# Nanobody variants against a bacterial molybdopterin synthase sulfur carrier subunit

Target sequence: MVEAKVQFFGPVRGIVRKKEQIVVLDDGATLRGLLEELGRSNGPEFQCYIVVEGATLNPALLVALNGQSVDRIQNLDTPLPHGSVVDVMLAVPIKGG

Starting nanobody (both chains numbered sequentially): QVQLVESGGGLVQAGDSLTLSCAASGRTSSIFTIGWFRQHPGKEREFVASIIWRFNSPYYADSVKGRFTISRDDVKNMVYLQMNSLKPEDTAVYYCAADLKDSYSYDSDDYDYWGQGTQVTVSS

Backbone model:
């Protein structure tokens, strides 16, 4: 089993209603698998930001794995070591008008 | 408390490059975002670029995209703004600013700490 700690930053906390989440996955789990589980466990509003088909994340969703940013071009099949820390933020800028 | 000091401003010709530096000190571990803003004479401060520290995620105003690059140095607590292909319209006082909140904004009113500014003048 792989255990990962997910930390939420910014406006996404209002959607998922938590600052962090512990996720347990099967051995060999990837970042893609973690994001799919987050989509399943955090409801349809959050799930709409998860784009797991076709290899890229929604550009508004920022992800870092163990302190390394994961841009929307990077392969989601990155393996998760046990004890990984995954940071998640919704990068929606505040608009003045 | 966070202190920010800009450096690297000056007078250059159109088409030249210039690198601005922002040195952060104090409670630097509390910084969430570092941004660069600029103020043209008689205008409000406008967003230029930012970097969300934890995600190493850069953002740019449309007017500078492709010409300016923001980067960071975690060890030195420095943020750099590399400005290429400078135009007279880039003439302004450039400010470094820090946002300690885990929010994301292009609005100068959302930034908590500010440097003193550094003048960049681009002659035609």

All structures, and every gain, loss or tie described here, are computational estimates rather than measurements.

## 1. R54H and S105A

In the nanobody, Arg54 (CDR2) lay against target Phe9 and formed a salt bridge with target Asp87, while Ser105 (CDR3) touched target Ile94. Under R54H and S105A, predicted affinity fell sharply. No reliable binding geometry emerged. Histidine, shorter and mostly uncharged, may have been unable to replace the salt bridge.

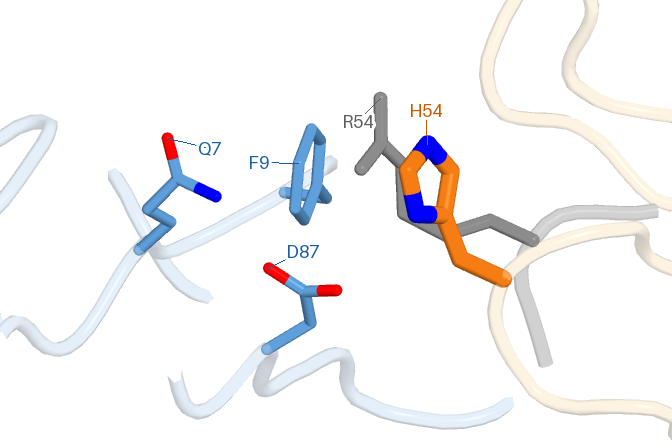
R54H beside target Gln7, Phe9 and Asp87, with the old side chain gray, the new one orange and the target blue. Throughout, dashed lines are the polar contacts of just the one model drawn; the discussion ignores those that don't recur across predictions.

## 2. R54V and D110N

R54V again replaced the partner of target Asp87, and D110N neutralized a CDR3 residue that grazed target Ile94. This candidate was expected to come out far behind the running best. Its placement was uncertain, possibly because valine lacks arginine's reach and charge.

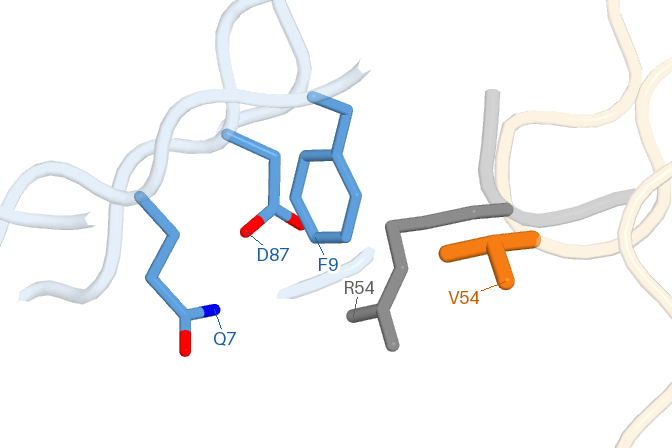
R54V, overlaid on the earlier pose, near target Gln7, Phe9 and Asp87.

## 3. F32N and R54T

Phe32 (CDR1) rested on target Phe9 and Met89, near the Arg54 salt bridge. Relative to the running best, F32N and R54T greatly weakened the predicted association. The complex was poorly defined. Small polar residues probably covered this greasy strand surface badly.

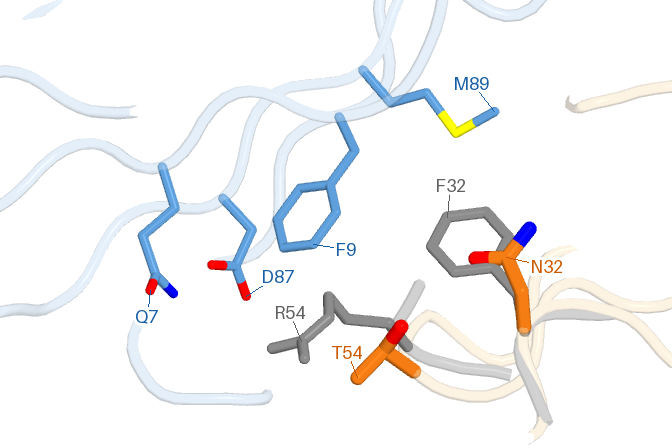
R54T and F32N, overlaid on the earlier pose, near target Gln7, Phe9, Asp87 and Met89.

## 4. F32I and Y104D

Phe32 was replaced alongside Tyr104 (CDR3), which lay along target Ala91, Val92 and Pro93 and shared a backbone hydrogen bond with Ile94. Under F32I and Y104D, computed affinity dropped steeply. No dependable pose was found. Putting charge against a nonpolar loop and losing the ring at 32 could both have contributed.

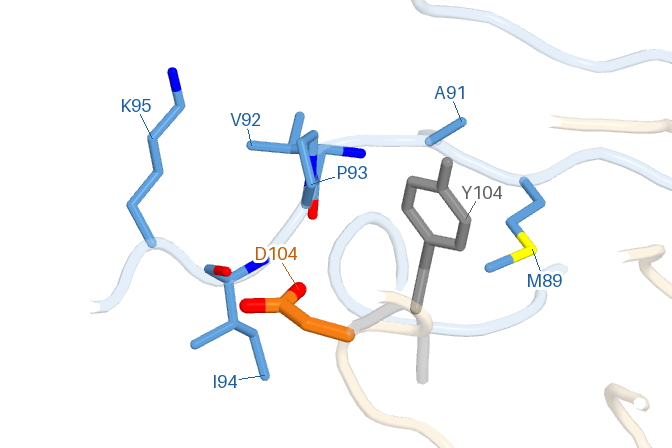
Y104D, overlaid on the earlier pose, near target Met89 and Ala91 through Lys95.

## 5. F32E and I52V

Phe32 and Ile52 (CDR2) both contacted target Met89. With F32E and I52V, the candidate was predicted to trail the running best by a wide margin. Its docking was unresolved. Glutamate likely suited the hydrophobic patch poorly, and valine offered less surface to cover it.

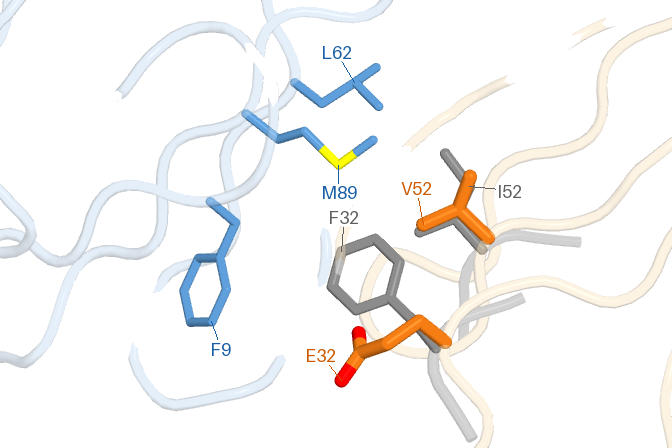
I52V and F32E near target Phe9, Leu62 and Met89.

## 6. Y104M and D109G

Tyr104 lined target Ala91 through Pro93, whereas Asp109 (CDR3) had no lasting target contact. Relative to the running best, Y104M and D109G strengthened the modelled association, and both were carried forward. Met104 kept the same partners and the backbone bond to target Ile94, while Gly109 made no steady contact. Flexible methionine may have fitted the loop better, or glycine may have relaxed CDR3, but the contacts did not explain the gain.

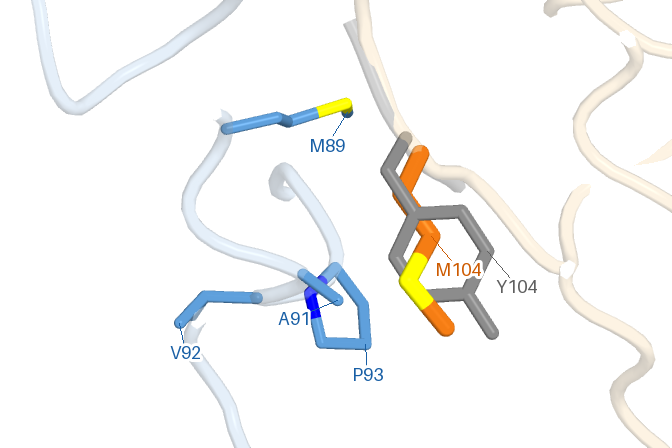
Y104M beside target Met89, Ala91, Val92 and Pro93.

## 7. D102R and S103Y

In CDR3, Asp102 hydrogen-bonded to the backbone of target Gly10 and paired with target Arg13, while Ser103 touched target Ile94. Under D102R and S103Y, predicted affinity went down heavily. The nanobody had no convincing placement. Arginine facing Arg13 would plausibly be repelled, and tyrosine may have added crowding.

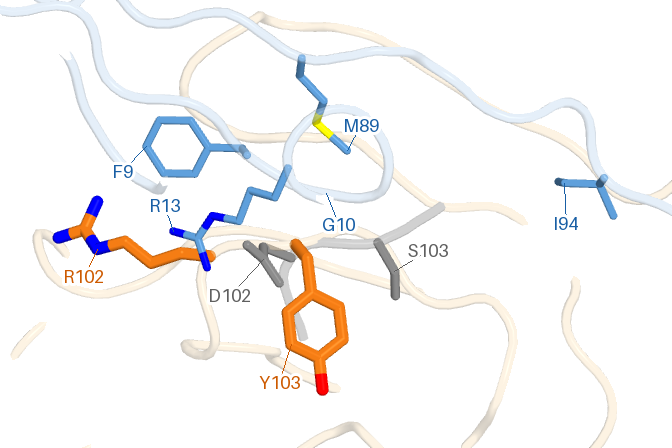
D102R and S103Y near target Phe9, Gly10, Arg13, Met89 and Ile94.

## 8. W53L and D99L

Neither Trp53 (CDR2) nor Asp99 (CDR3) touched the target consistently. With W53L and D99L, the candidate was expected to come out ahead, and it became the running best. Neither leucine formed a steady contact, but the nanobody's Asp110 now settled against target Ile94. The benefit may have come indirectly through loop shape, and could not be assigned to either replacement alone.

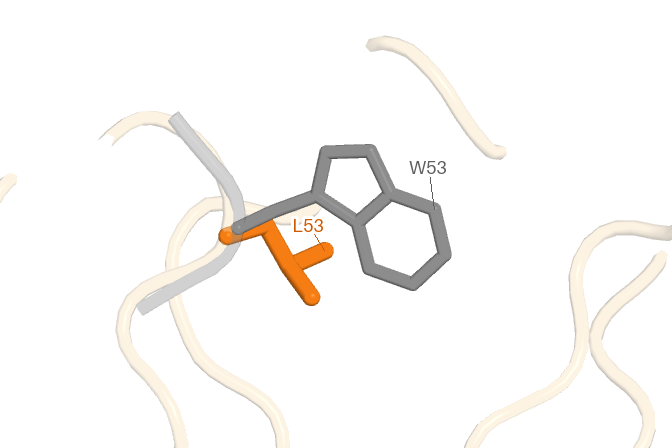
W53L, with no target residue near enough to draw.

## 9. F32W and F55R

Phe55 (CDR2) spanned the target's strands, touching Phe9, Leu62 through Ala64 and Asp87 through Met89, and Phe32 shared Phe9 and Met89. Relative to the running best, F32W and F55R severely weakened the computed association. No trustworthy arrangement remained. Burying arginine in this largely nonpolar site was probably costly, and tryptophan may have been too large.

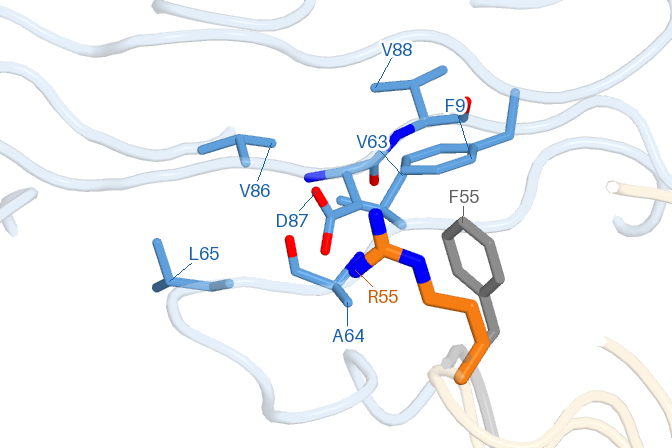
F55R, overlaid on the earlier pose, near target Phe9, Val63 through Leu65 and Val86 through Val88.

## 10. Y59L and S103D

Tyr59 (CDR2) touched target Ala91, and Ser103 touched target Ile94. Under Y59L and S103D, modelled affinity declined sharply. Leu59 lost its hold on the target and Asp110 left Ile94, although Asp103 kept Ile94 and added target Pro11. Leucine may have been too short, and the new charge unwelcome between nonpolar residues.

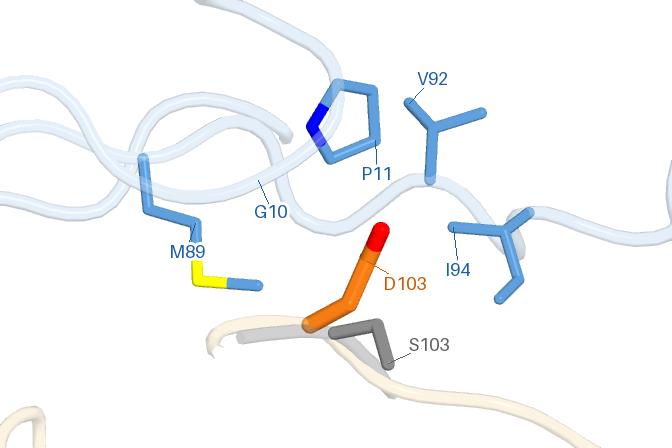
S103D near target Gly10, Pro11, Met89, Val92 and Ile94.

## 11. Y59F and Y106F

Tyr59 met target Ala91, and Tyr106 (CDR3) met target Pro93. With Y59F and Y106F, the candidate was predicted to come out about level with the running best, which stayed in place. Both contacts persisted, suggesting that the hydroxyl groups added little.

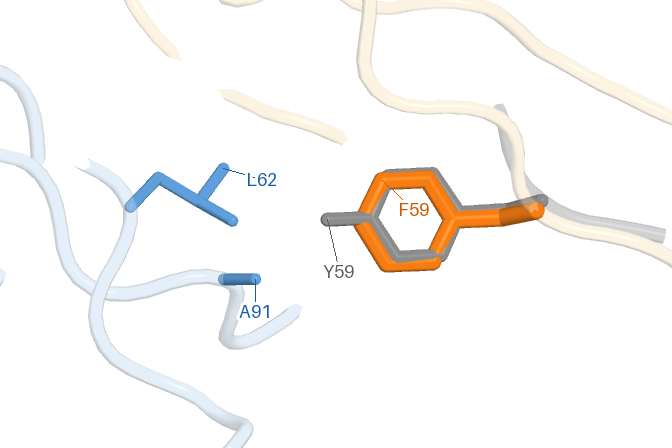
Y59F near target Leu62 and Ala91.

## 12. Y106W and D110E

Tyr106 lay on target Pro93, while Asp110 touched target Ile94 and Gly96 and hydrogen-bonded to the Gly97 backbone. Relative to the running best, Y106W and D110E left the predicted association essentially unaltered and were not kept. Trp106 retained Pro93, and Glu110 added target Lys95 and a bond to the Gly96 backbone. The nanobody's Ser105 and Asp107 also gained bonds to the target backbone. Extra bonds to a presumably mobile, exposed tail may have been worth little.

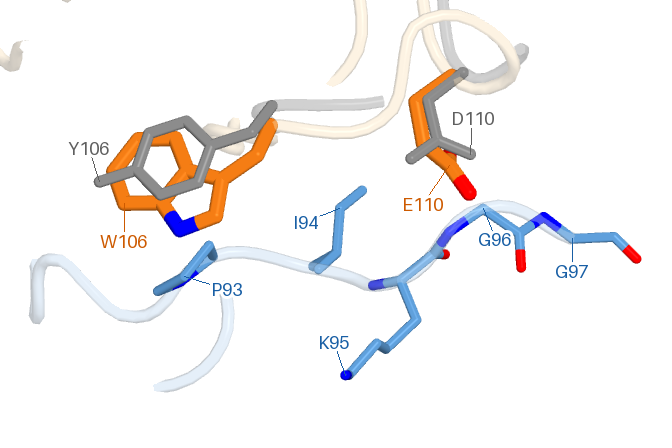
D110E and Y106W beside target Pro93 through Gly97.

## 13. F55N and S103F

Phe55 covered the target's strand surface, and Ser103 adjoined target Ile94. Under F55N and S103F, computed affinity fell a long way. The binding mode was unclear. Asparagine probably could not fill the ring's hydrophobic site, though added bulk at 103 may also have hurt.

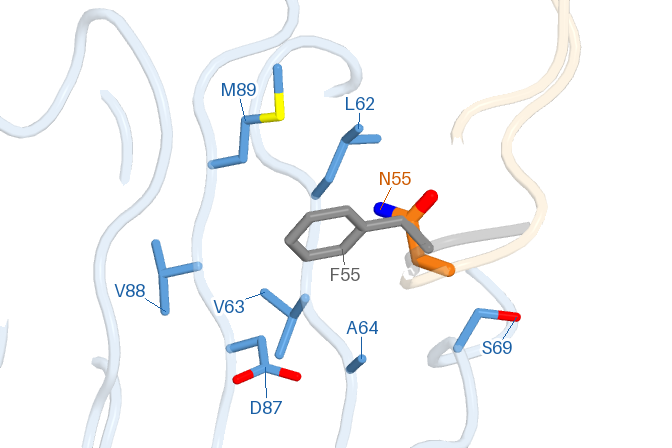
F55N, overlaid on the earlier pose, near target Leu62 through Ala64, Ser69 and Asp87 through Met89.

## 14. D107G and D110N

Asp107 (CDR3) touched target Gly96, and Asp110 held the same tail. With D107G and D110N, the candidate was expected to roughly tie the running best and was set aside. Gly107 only brushed the tail, while Asn110 kept target Ile94 and bonded to the Gly96 backbone. The nanobody's Ser108 and Gly109 gained backbone bonds with target Gly97. The tail apparently accepted several arrangements, which pointed to R54V as the likelier problem in candidate 2.

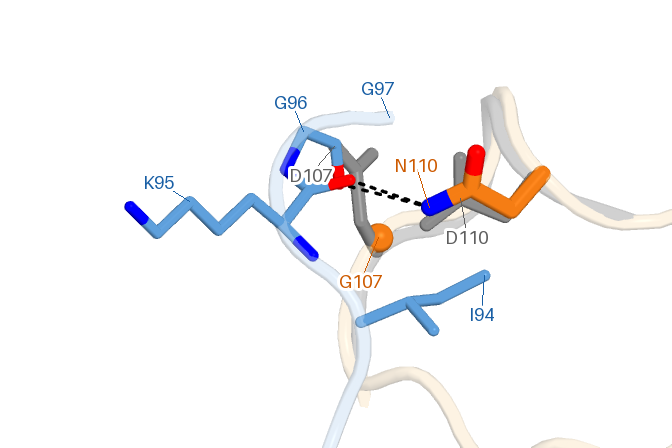
D110N and D107G beside target Ile94 through Gly97.

## 15. R54M and M104V

Arg54 paired with target Asp87, and Met104 lined target Ala91 through Pro93. Relative to the running best, R54M and M104V weakened the modelled association. Met54 still touched target Phe9 and Asp87 but formed no salt bridge, and Val104 lost target Val92. The nanobody's Phe55 also left Phe9, and Asp110 left Ile94. Methionine's length may have preserved a pose that shorter residues at 54 could not, without making up for the charge.

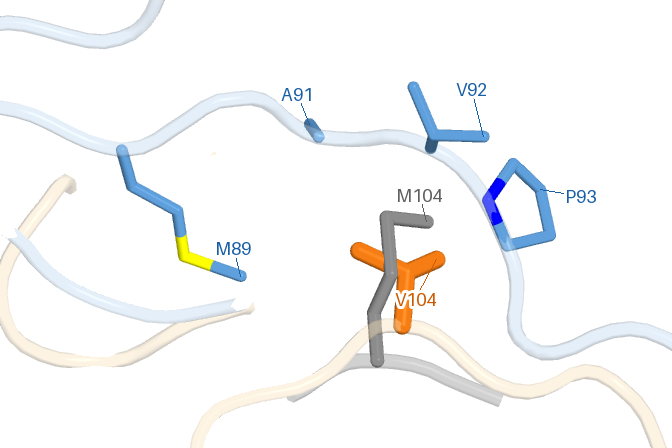
M104V beside target Met89, Ala91, Val92 and Pro93.

## 16. F32A and D102V

Phe32 covered target Phe9 and Met89, while Asp102 engaged target Phe9, Gly10 and Arg13. Under F32A and D102V, predicted affinity went down steeply. Ala32 made no stable contact, and Val102 kept only Phe9. Phe55 also lost target Phe9, and Met104 lost target Ala91 and Val92. Removing a ring and a polar anchor together seemed to loosen the wider interface.

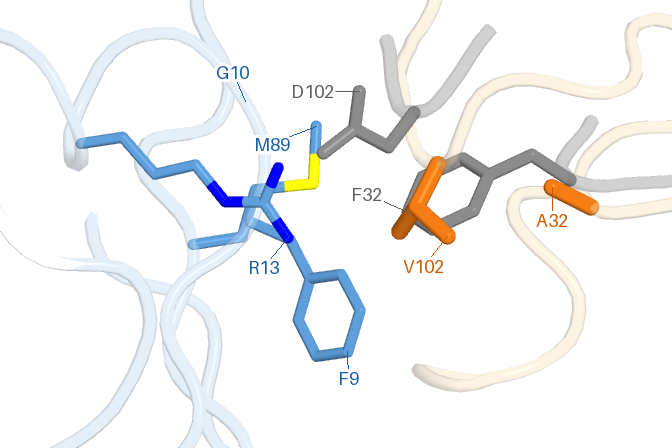
D102V and F32A near target Phe9, Gly10, Arg13 and Met89.

## 17. F55Y and Y106V

Phe55 sat against the target's strands, and Tyr106 against target Pro93. With F55Y and Y106V, the candidate was predicted to land far behind the running best. No credible pose resulted. The site at 55 may have rejected even an added hydroxyl, but losing the ring at 106 was an equally possible cause.

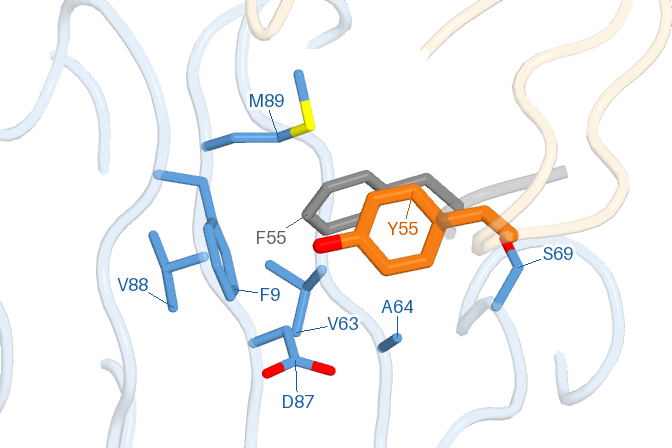
F55Y near target Phe9, Val63, Ala64, Ser69 and Asp87 through Met89.

## 18. L99D and M104P

Leu99 had no regular target contact, while Met104 lined the target loop and shared a backbone bond with its Ile94. Relative to the running best, L99D and M104P greatly weakened the computed association. Asp99 remained without a partner, and Pro104 touched only target Met89. The nanobody's Tyr59 moved from target Ala91 to Ile94, where Tyr106 also arrived as Ser103 and Ser105 left. Proline, lacking an amide hydrogen, probably disrupted the backbone pairing, though the reversion at 99 may have contributed.

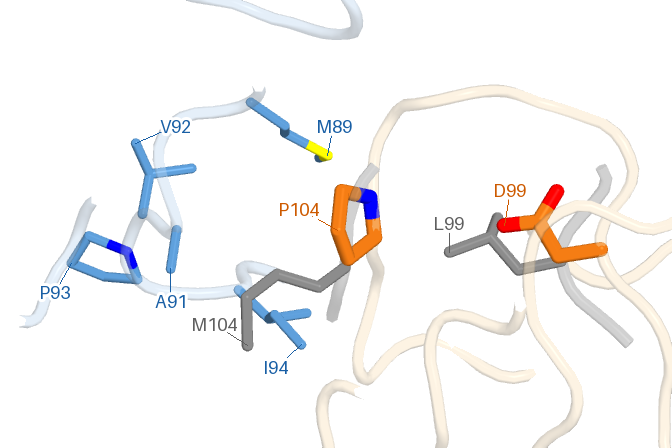
M104P and L99D near target Met89 and Ala91 through Ile94.

## The resulting design

Candidate 8 was the best overall, carrying W53L, D99L, Y104M and D109G. It was predicted to bind far better than the starting nanobody, with moderate confidence in the modelled interface.

Final sequence: QVQLVESGGGLVQAGDSLTLSCAASGRTSSIFTIGWFRQHPGKEREFVASIILRFNSPYYADSVKGRFTISRDDVKNMVYLQMNSLKPEDTAVYYCAALLKDSMSYDSGDYDYWGQGTQVTVSS

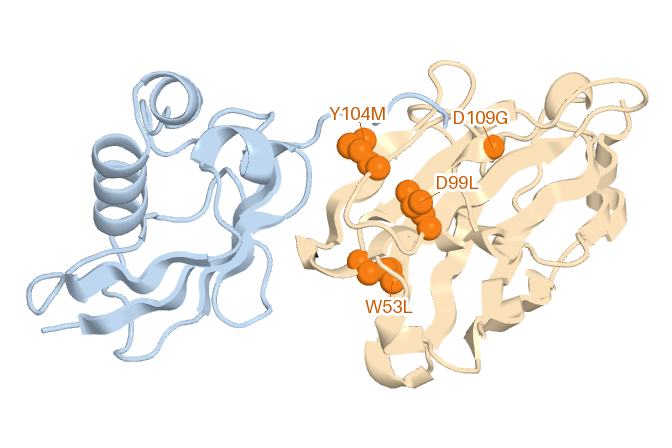
The final complex, with the target pale blue, the nanobody pale orange and the changed side chains as orange spheres.

## What the target wanted

The predictions favored phenylalanines at nanobody positions 32 and 55 over the target's hydrophobic strand surface around Phe9 and Met89. They also favored two charge pairs, Arg54 with target Asp87 and Asp102 with target Arg13, the latter reinforced by bonds to the Gly10 backbone. Every candidate that altered one of these positions fared worse, although replacements always came in pairs.

Along target Ala91 through Ile94, the predictions favored a long, uncharged residue such as methionine at 104 with its backbone bond intact, serine at 103, and aromatic rings at 59 and 106. Leucines at 53 and 99 and glycine at 109 accompanied gains without steady contacts of their own, while extra bonds to the target's tail brought no clear benefit. The changes to avoid were charge against the nonpolar surfaces, loss of either salt bridge, bulk at 103 and proline at 104.